The target is a STAS/SEC14 domain-containing protein from Planococcaceae.

Target sequence: MLVVEKERYNMAIYEAKQELHVQILGFIRDDVVDEYIADLTATTKRVSKNMYTLVVDATYQAPVPRKVSANLGATMMTYGTLGFKEILIIMPVSKIAYVQIRNGLEPYNFPGKLYDTLAEFEARQR

Starting minibinder sequence: MNEELIDEVVEVLEEVVEREGIKLSLEQIDKIIFEVVKRFENGDEEVTEENIEKAVIEAIESL

Predicted structure:
């Protein structure tokens, strides 16, 4: 069930799989990040989080501007505070965006699993 | 590669794309950012928002 549908992200609840999917689309400015966190927070209240997997699909995420990049690791660490059973990240196809995420997470112990490609993510269940 | 310069080029590119209504693929976005960053790393141009914007526009026009 698609719950949020916006230009720069969408959110869907898959009850049968117990997955909350978020998809990042294109350029993300810092004001969009605030809206995204608010929508994610509201959406997580609709599920039993401790039974759900959070899937963050960043496949189509563009490189982010300075203010977003400076806080990228801290923002991603908030995924770990939401109480999900598991956190899965699909890394962007953009090489620059990929490096931004890796560098942003470097000073942290991120609790989620990172998949370098959508294909790797899809193969995880075989 | 200089992360601070990359982030500044990304900021300028996003502003130009939004302002001009330009649609770019992720591959084109990466290419433009790499080209502009290398231009400033290898050249004598002063790193300013104005100079980065000019370089970004030139890189877009060269696609």
């Amino acid at each position: 069930m698609l719950v949020v549908e916006k230009e720069r992200y969408n959110m869907a609840i898959y009850e049968a799989k117990q997955e909350l999917h978020v998809q990042i689309l294109g350029f993300i400015r810092d004001d969009v990040v605030d809206e995204y966190i608010a929508d994610l927070t509201a959406t997580t209240k609709r599920v039993s989080k401790n039974m759900y997997t959070l899937v963050v699909d960043a496949t189509y995420q563009a490189p982010v501007p300075r203010k977003v990049s400076a806080n990228l690791g801290a923002t991603m660490m908030t995924y770990g505070t939401l109480g999900f059973k598991e956190i899965l990240i699909i890394m962007p196809v953009s090489k620059i965006a990929y490096v931004q995420i890796r560098n942003g997470l470097e000073p942290y112990n991120f609790p989620g699993k990172l998949y370098d490609t959508l294909a790797e993510f899809e193969a995880r269940q075989r | 590669m200089n992360e601070e310069l990359i982030d500044e080029v990304v900021e300028v590119l996003e502003e130009v794309v939004e302002r001009e209504g330009i649609k770019l693929s992720l591959e084109q976005i990466d290419k433009i950012i790499f080209e502009v960053v290398k231009r400033f790393e290898n050249g004598d141009e002063e790193v300013t928002e104005e100079n980065i914007e000019k370089a970004v526009i030139e890189a877009i026009e060269s696609l």

All structures and outcomes here are computed predictions, and none has been confirmed by experiment.

## Trial 1: V10→M

Binder V10, in helix 1, rests against the target's loop residues P63, V64 and P65. If the binder acquires V10→M, the complex is predicted to be far less stable. No reliable binding pose emerges, which suggests that methionine is too long for this spot.

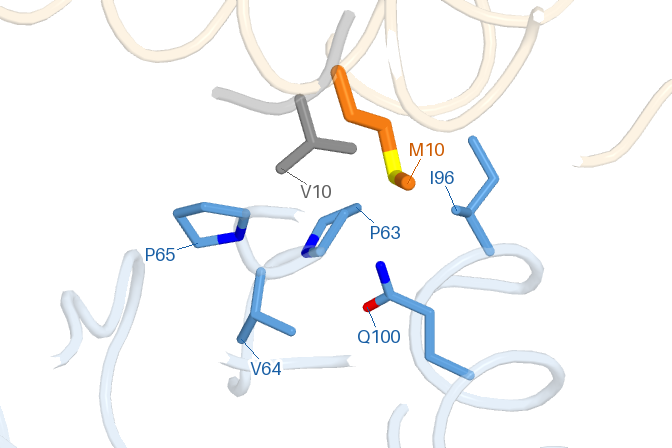
V10→M near target P63, V64 and P65, with the old side chain gray, the new one orange and target residues blue. Each close-up shows one of several predicted models, with close polar atoms joined by dashes; some don't hold up in repeat predictions, and the text doesn't count them.

## Trial 2: E4→D + D30→L

Binder E4 forms a salt bridge with target R66, while D30, in helix 2, hydrogen-bonds to target S94 and the K95 backbone. Swapped into the parent sequence, the pair severely impairs predicted binding. The binder cannot be placed with confidence. Leucine cannot make aspartate's hydrogen bonds, a plausible cause, though the two swaps are not separated.

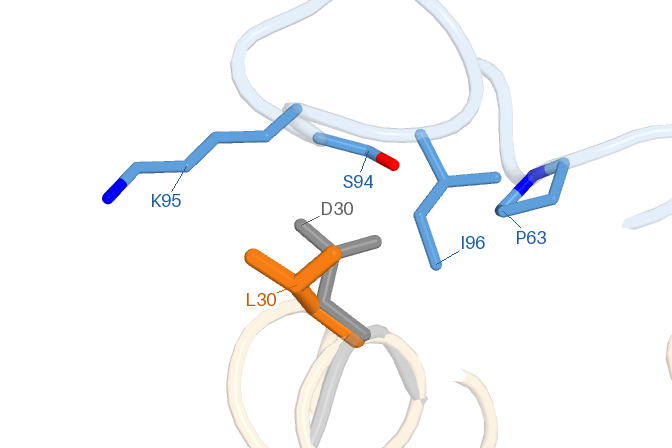
D30→L laid onto the parent's pose, beside target S94, K95 and I96.

## Trial 3: E8→D + E11→D + E14→A

Along binder helix 1, E8 pairs with target R66, E11 touches target P65, and E14 meets target F27 and pairs with R29. Under this variant, the modelled interaction is about the same, so the parent sequence stays.

Both aspartates pair with target R66, and D11 also bonds to its backbone. A14 keeps only target F27, binder D7 loses its hydrogen bonds, and V10 leaves target P65. Gains and losses may cancel.

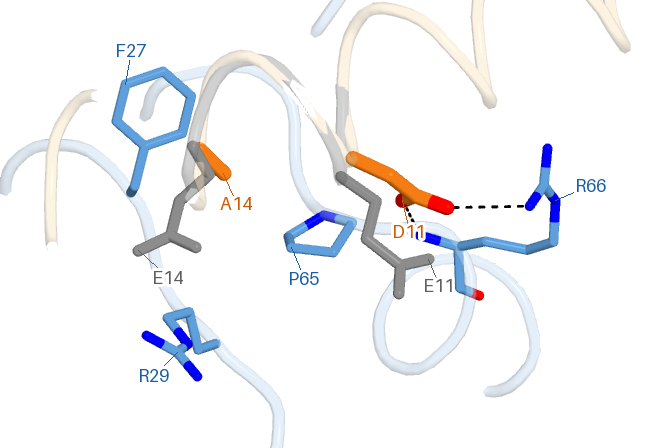
E14→A and E11→D with target F27, R29, P65 and R66.

## Trial 4: V10→Y + F34→L

Binder V10 sits on target P63 to P65, and F34, in helix 2, leans on target I96. With both swaps, the complex is expected to be much less stable. No dependable pose is found. Since methionine alone fails at position 10, crowding by tyrosine is a likely contributor.

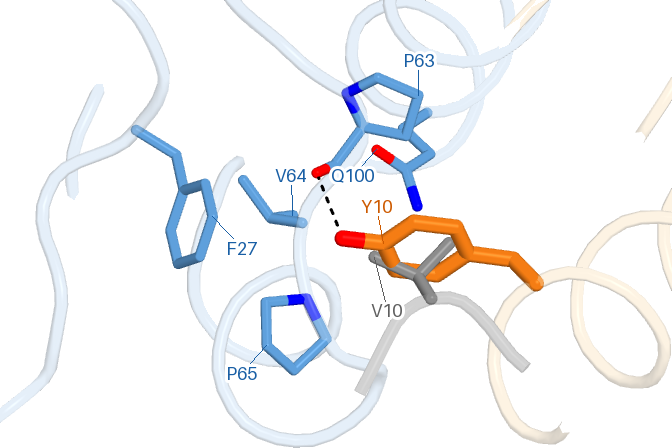
V10→Y with target F27, P63, V64 and P65.

## Trial 5: L26→H + F34→A

In binder helix 2, L26 nestles against target Y60, A62 and V93, and F34 touches target I96. Placed in the parent sequence, these swaps sharply weaken predicted binding. The new contacts cannot be assigned. Both swaps reduce nonpolar surface, so either could be responsible.

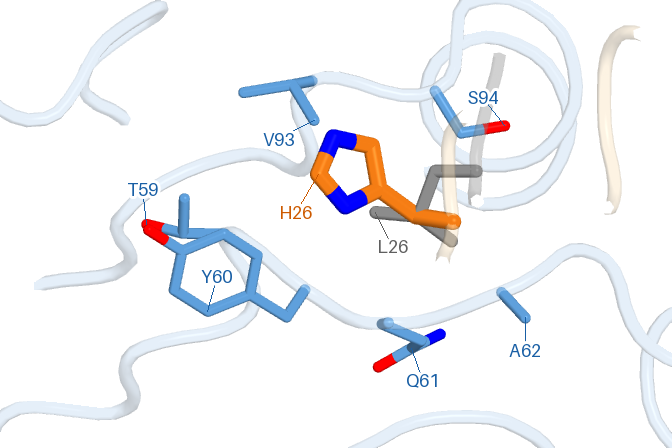
L26→H with target Y60, A62 and V93.

## Trial 6: L26→W

Here binder L26, the neighbour of target Y60, A62 and V93, changes alone. With tryptophan, the computed interaction is strongly disfavoured. The binder finds no convincing position, perhaps because the fused rings are too bulky for this patch of target loops.

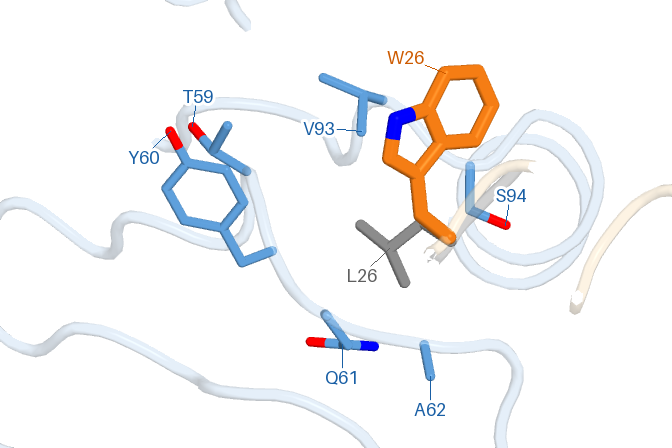
L26→W laid onto the parent's pose, beside target Y60, A62 and V93.

## Trial 7: D7→Y

Binder D7, in helix 1, touches target R66 and hydrogen-bonds to target S69 and Q100. Once the binder acquires D7→Y, the complex is predicted to be more stable, and the swap joins the parent sequence.

Y7 lies against target P65, R66 and S69 and retains a hydrogen bond to S69. The ring's broader packing probably outweighs losing both the Q100 bond and the salt bridge from binder E18 to target R29.

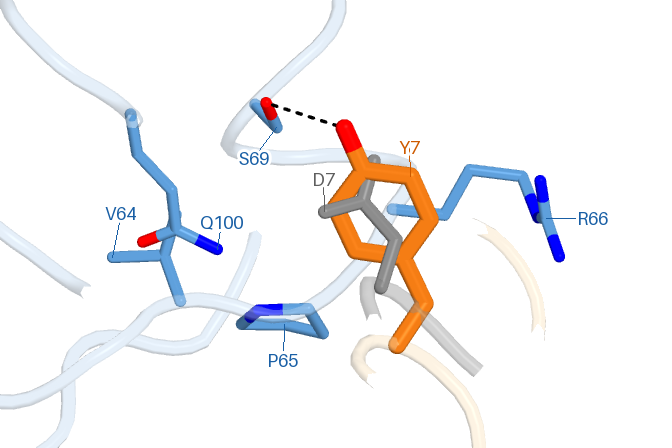
D7→Y with target P65, R66, S69 and Q100.

## Trial 8: L13→R + L26→R + D30→E

Binder L13 touches target F27, L26 covers the patch around target A62, and D30 bonds to target S94 and K95. Introduced together, the swaps greatly impair modelled binding. No trustworthy pose remains. Putting charges on two nonpolar contacts is probably costly, and the longer glutamate may misalign the hydrogen bonds.

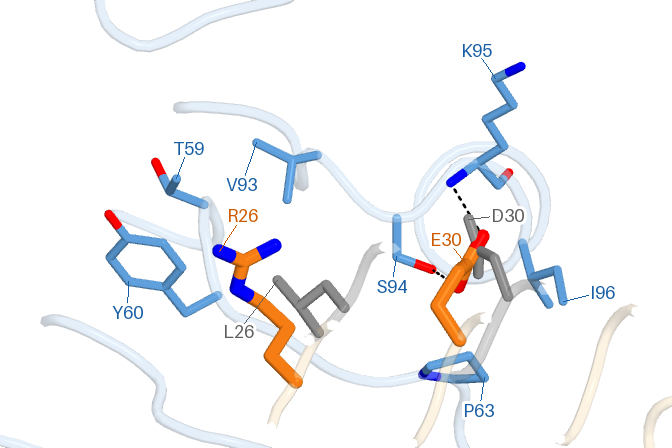
D30→E and L26→R with target Y60, V93, S94 and K95.

## Trial 9: E4→N + E14→I

Binder E4 and E14 form salt bridges with target R66 and R29 respectively, and E14 also touches target F27. Under this variant, the predicted interaction is favoured, and both swaps are carried forward.

N4 hydrogen-bonds to target R66, and I14 contacts target F27, R29 and P65. Binder E11 gains a bond to the target's R66 backbone and E18 regains target R29, although V10 leaves target P65. Added nonpolar packing may help, but neither swap is tested alone.

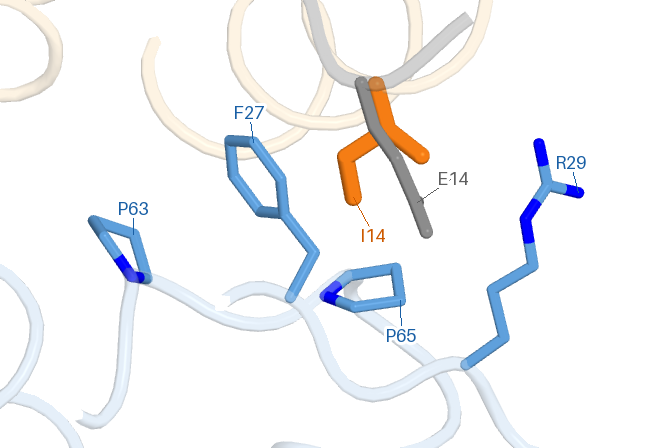
E14→I with target F27, R29 and P65.

## Trial 10: E11→W + I14→M + I29→W

Binder E11 contacts target P65 and the R66 backbone, and I14 spans target F27, R29 and P65. Binder I29, in helix 2, touches target F27 and P63. Given all three swaps, the modelled complex is far less stable.

W11 loses the backbone bond, M14 keeps the same partners, and W29 adds target A62, while binder L13 loses target F27. The large rings may disturb neighbouring packing.

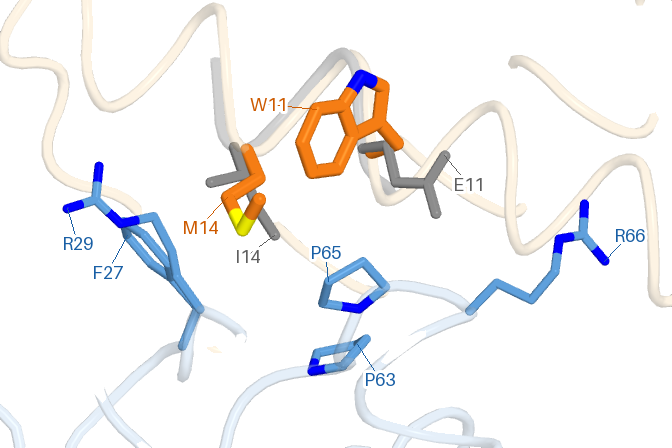
I14→M and E11→W with target F27, R29, P65 and R66.

## Trial 11: E15→D + E20→D

Neither E15 nor E20, in binder helix 1, touches the target consistently. Shortening both leaves predicted binding essentially unaltered, and neither swap is kept. D15 gains a salt bridge with target R29 while binder E11 loses its bond to the target backbone, possibly an even trade.

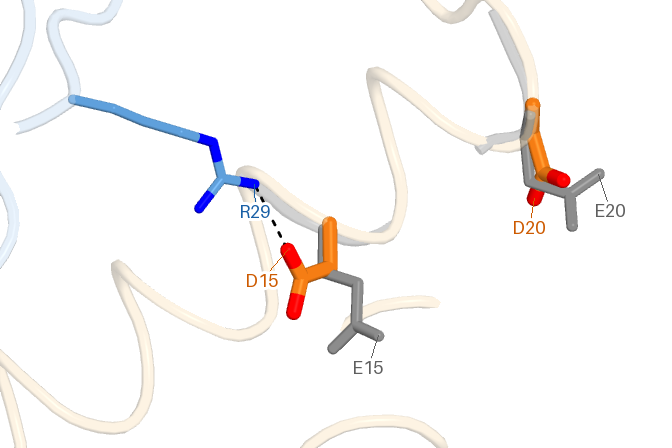
E15→D and E20→D with target R29.

## Trial 12: Y7→V + E15→W + E18→W

Binder Y7 covers target P65, R66 and S69, E15 has no lasting partner, and E18 pairs with target R29. Under this variant, the computed interaction is heavily disfavoured.

V7 reaches only target R66, and neither tryptophan settles on the target. Losing the tyrosine's contacts and the salt bridge probably explains the drop.

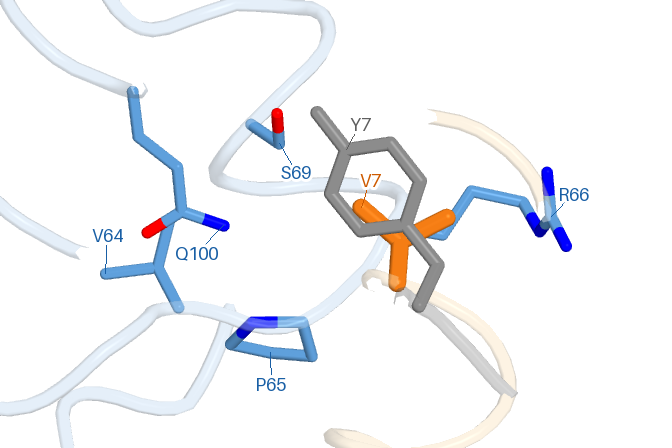
Y7→V with target P65, R66 and S69.

## Trial 13: I14→M

Binder I14 lies against target F27, R29 and P65. With methionine there, the complex is predicted to be about as stable as before, and isoleucine stays.

M14 touches the same residues, though binder E11 loses its bond to the target backbone. This tolerance points to one or both tryptophans as the trouble in trial 10.

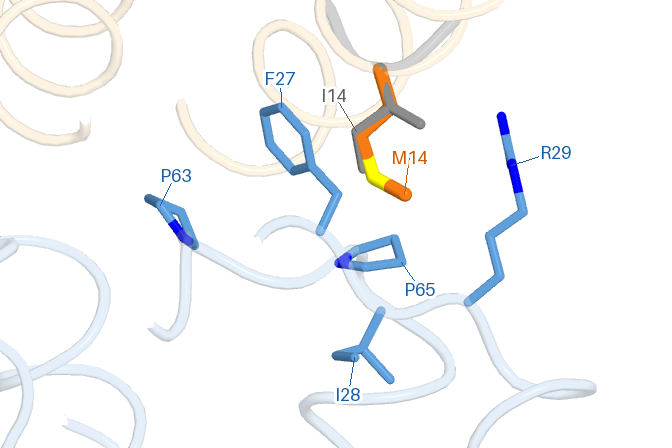
I14→M with target F27, R29 and P65.

## Trial 14: V10→K + I14→Y

Binder V10 now touches target P63 and V64, and I14 still meets target F27, R29 and P65. Swapped into the parent sequence, the pair drastically reduces predicted binding. The pose is too uncertain to read. A long, charged lysine probably suits position 10 poorly, though the tyrosine may contribute.

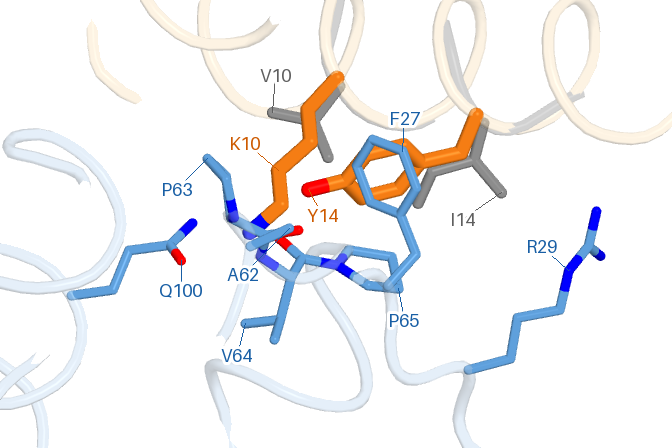
I14→Y and V10→K laid onto the parent's pose, beside target F27, R29, P63 and V64.

## Trial 15: V10→I + L13→F + L26→F

Binder V10 contacts target P63 and V64, L13 meets target F27, and L26 sits on target Y60, A62 and V93. With these swaps, the modelled interaction is favoured, and all three enter the parent sequence.

I10 keeps target P63, F13 keeps target F27, and F26 covers target Y60, Q61, A62 and S94. Binder E18 adds target R8 and F27, and D30 adds packing against target K95, while I29 leaves target F27. Modest nonpolar growth may improve the fit where longer or bulkier side chains did not, but no single swap can take the credit.

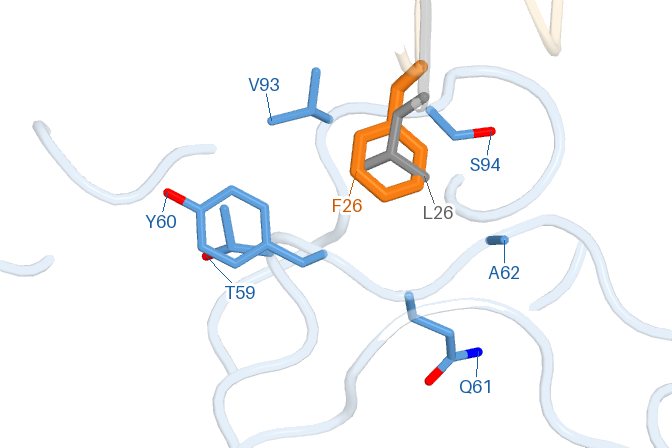
L26→F with target Y60, Q61, A62 and S94.

## Trial 16: Y7→D + F26→N

Binder Y7 lies on target P65, R66 and S69, and F26 on target Y60 to A62 and S94. If the binder takes both swaps, the complex is expected to be far less stable.

D7 only grazes target R66, and N26 touches just target V93 and S94. Binder N4 loses its bonds to target R66, and I10 shifts from target P63 to I96. Removing both rings probably loosens both helices.

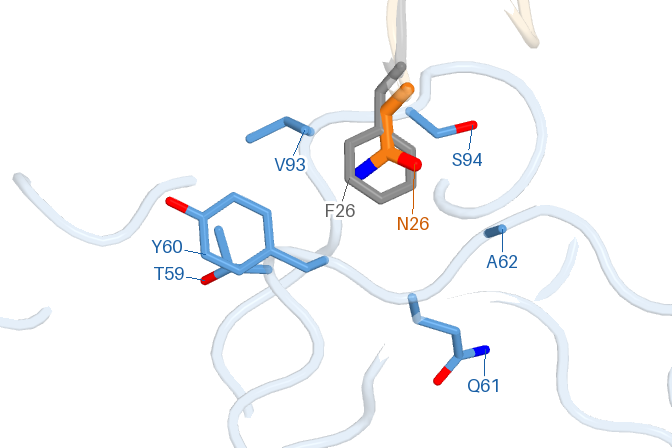
F26→N with target Y60, A62, V93 and S94.

## What the target wants

The best design carries E4→N + D7→Y + V10→I + L13→F + E14→I + L26→F and is predicted to bind far better than the start, with a confidently modelled interface.

Final sequence: MNENLIYEVIEVFIEVVEREGIKLSFEQIDKIIFEVVKRFENGDEEVTEENIEKAVIEAIESL

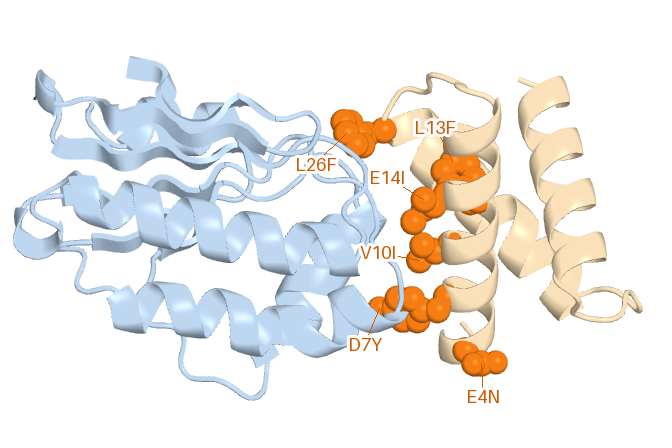
The final complex, with the target pale blue, the binder pale orange and the changed side chains as orange spheres.

On binder helix 1, the predictions favour tyrosine at 7, against target P65, R66 and S69; this is the only gain traced to a single swap. They also favour compact, branched valine or isoleucine at 10 against target P63. Over target F27, they accept leucine or phenylalanine at 13 and isoleucine or methionine at 14. Polar binder residues complete this face, with N4 and E11 bonding to target R66 and E18 pairing with target R8 and R29.

On helix 2, the favoured designs have leucine or phenylalanine at 26 and keep D30 for hydrogen bonds to target S94 and K95. They also retain nonpolar I29, I33 and F34 across target P63 and I96.

The predictions argue most directly against methionine at 10 and tryptophan at 26. Combined swaps also caution against tyrosine or lysine at 10, polar or charged residues at 26, small residues at 7, tryptophan at 11, 18 or 29, and replacing D30 or F34.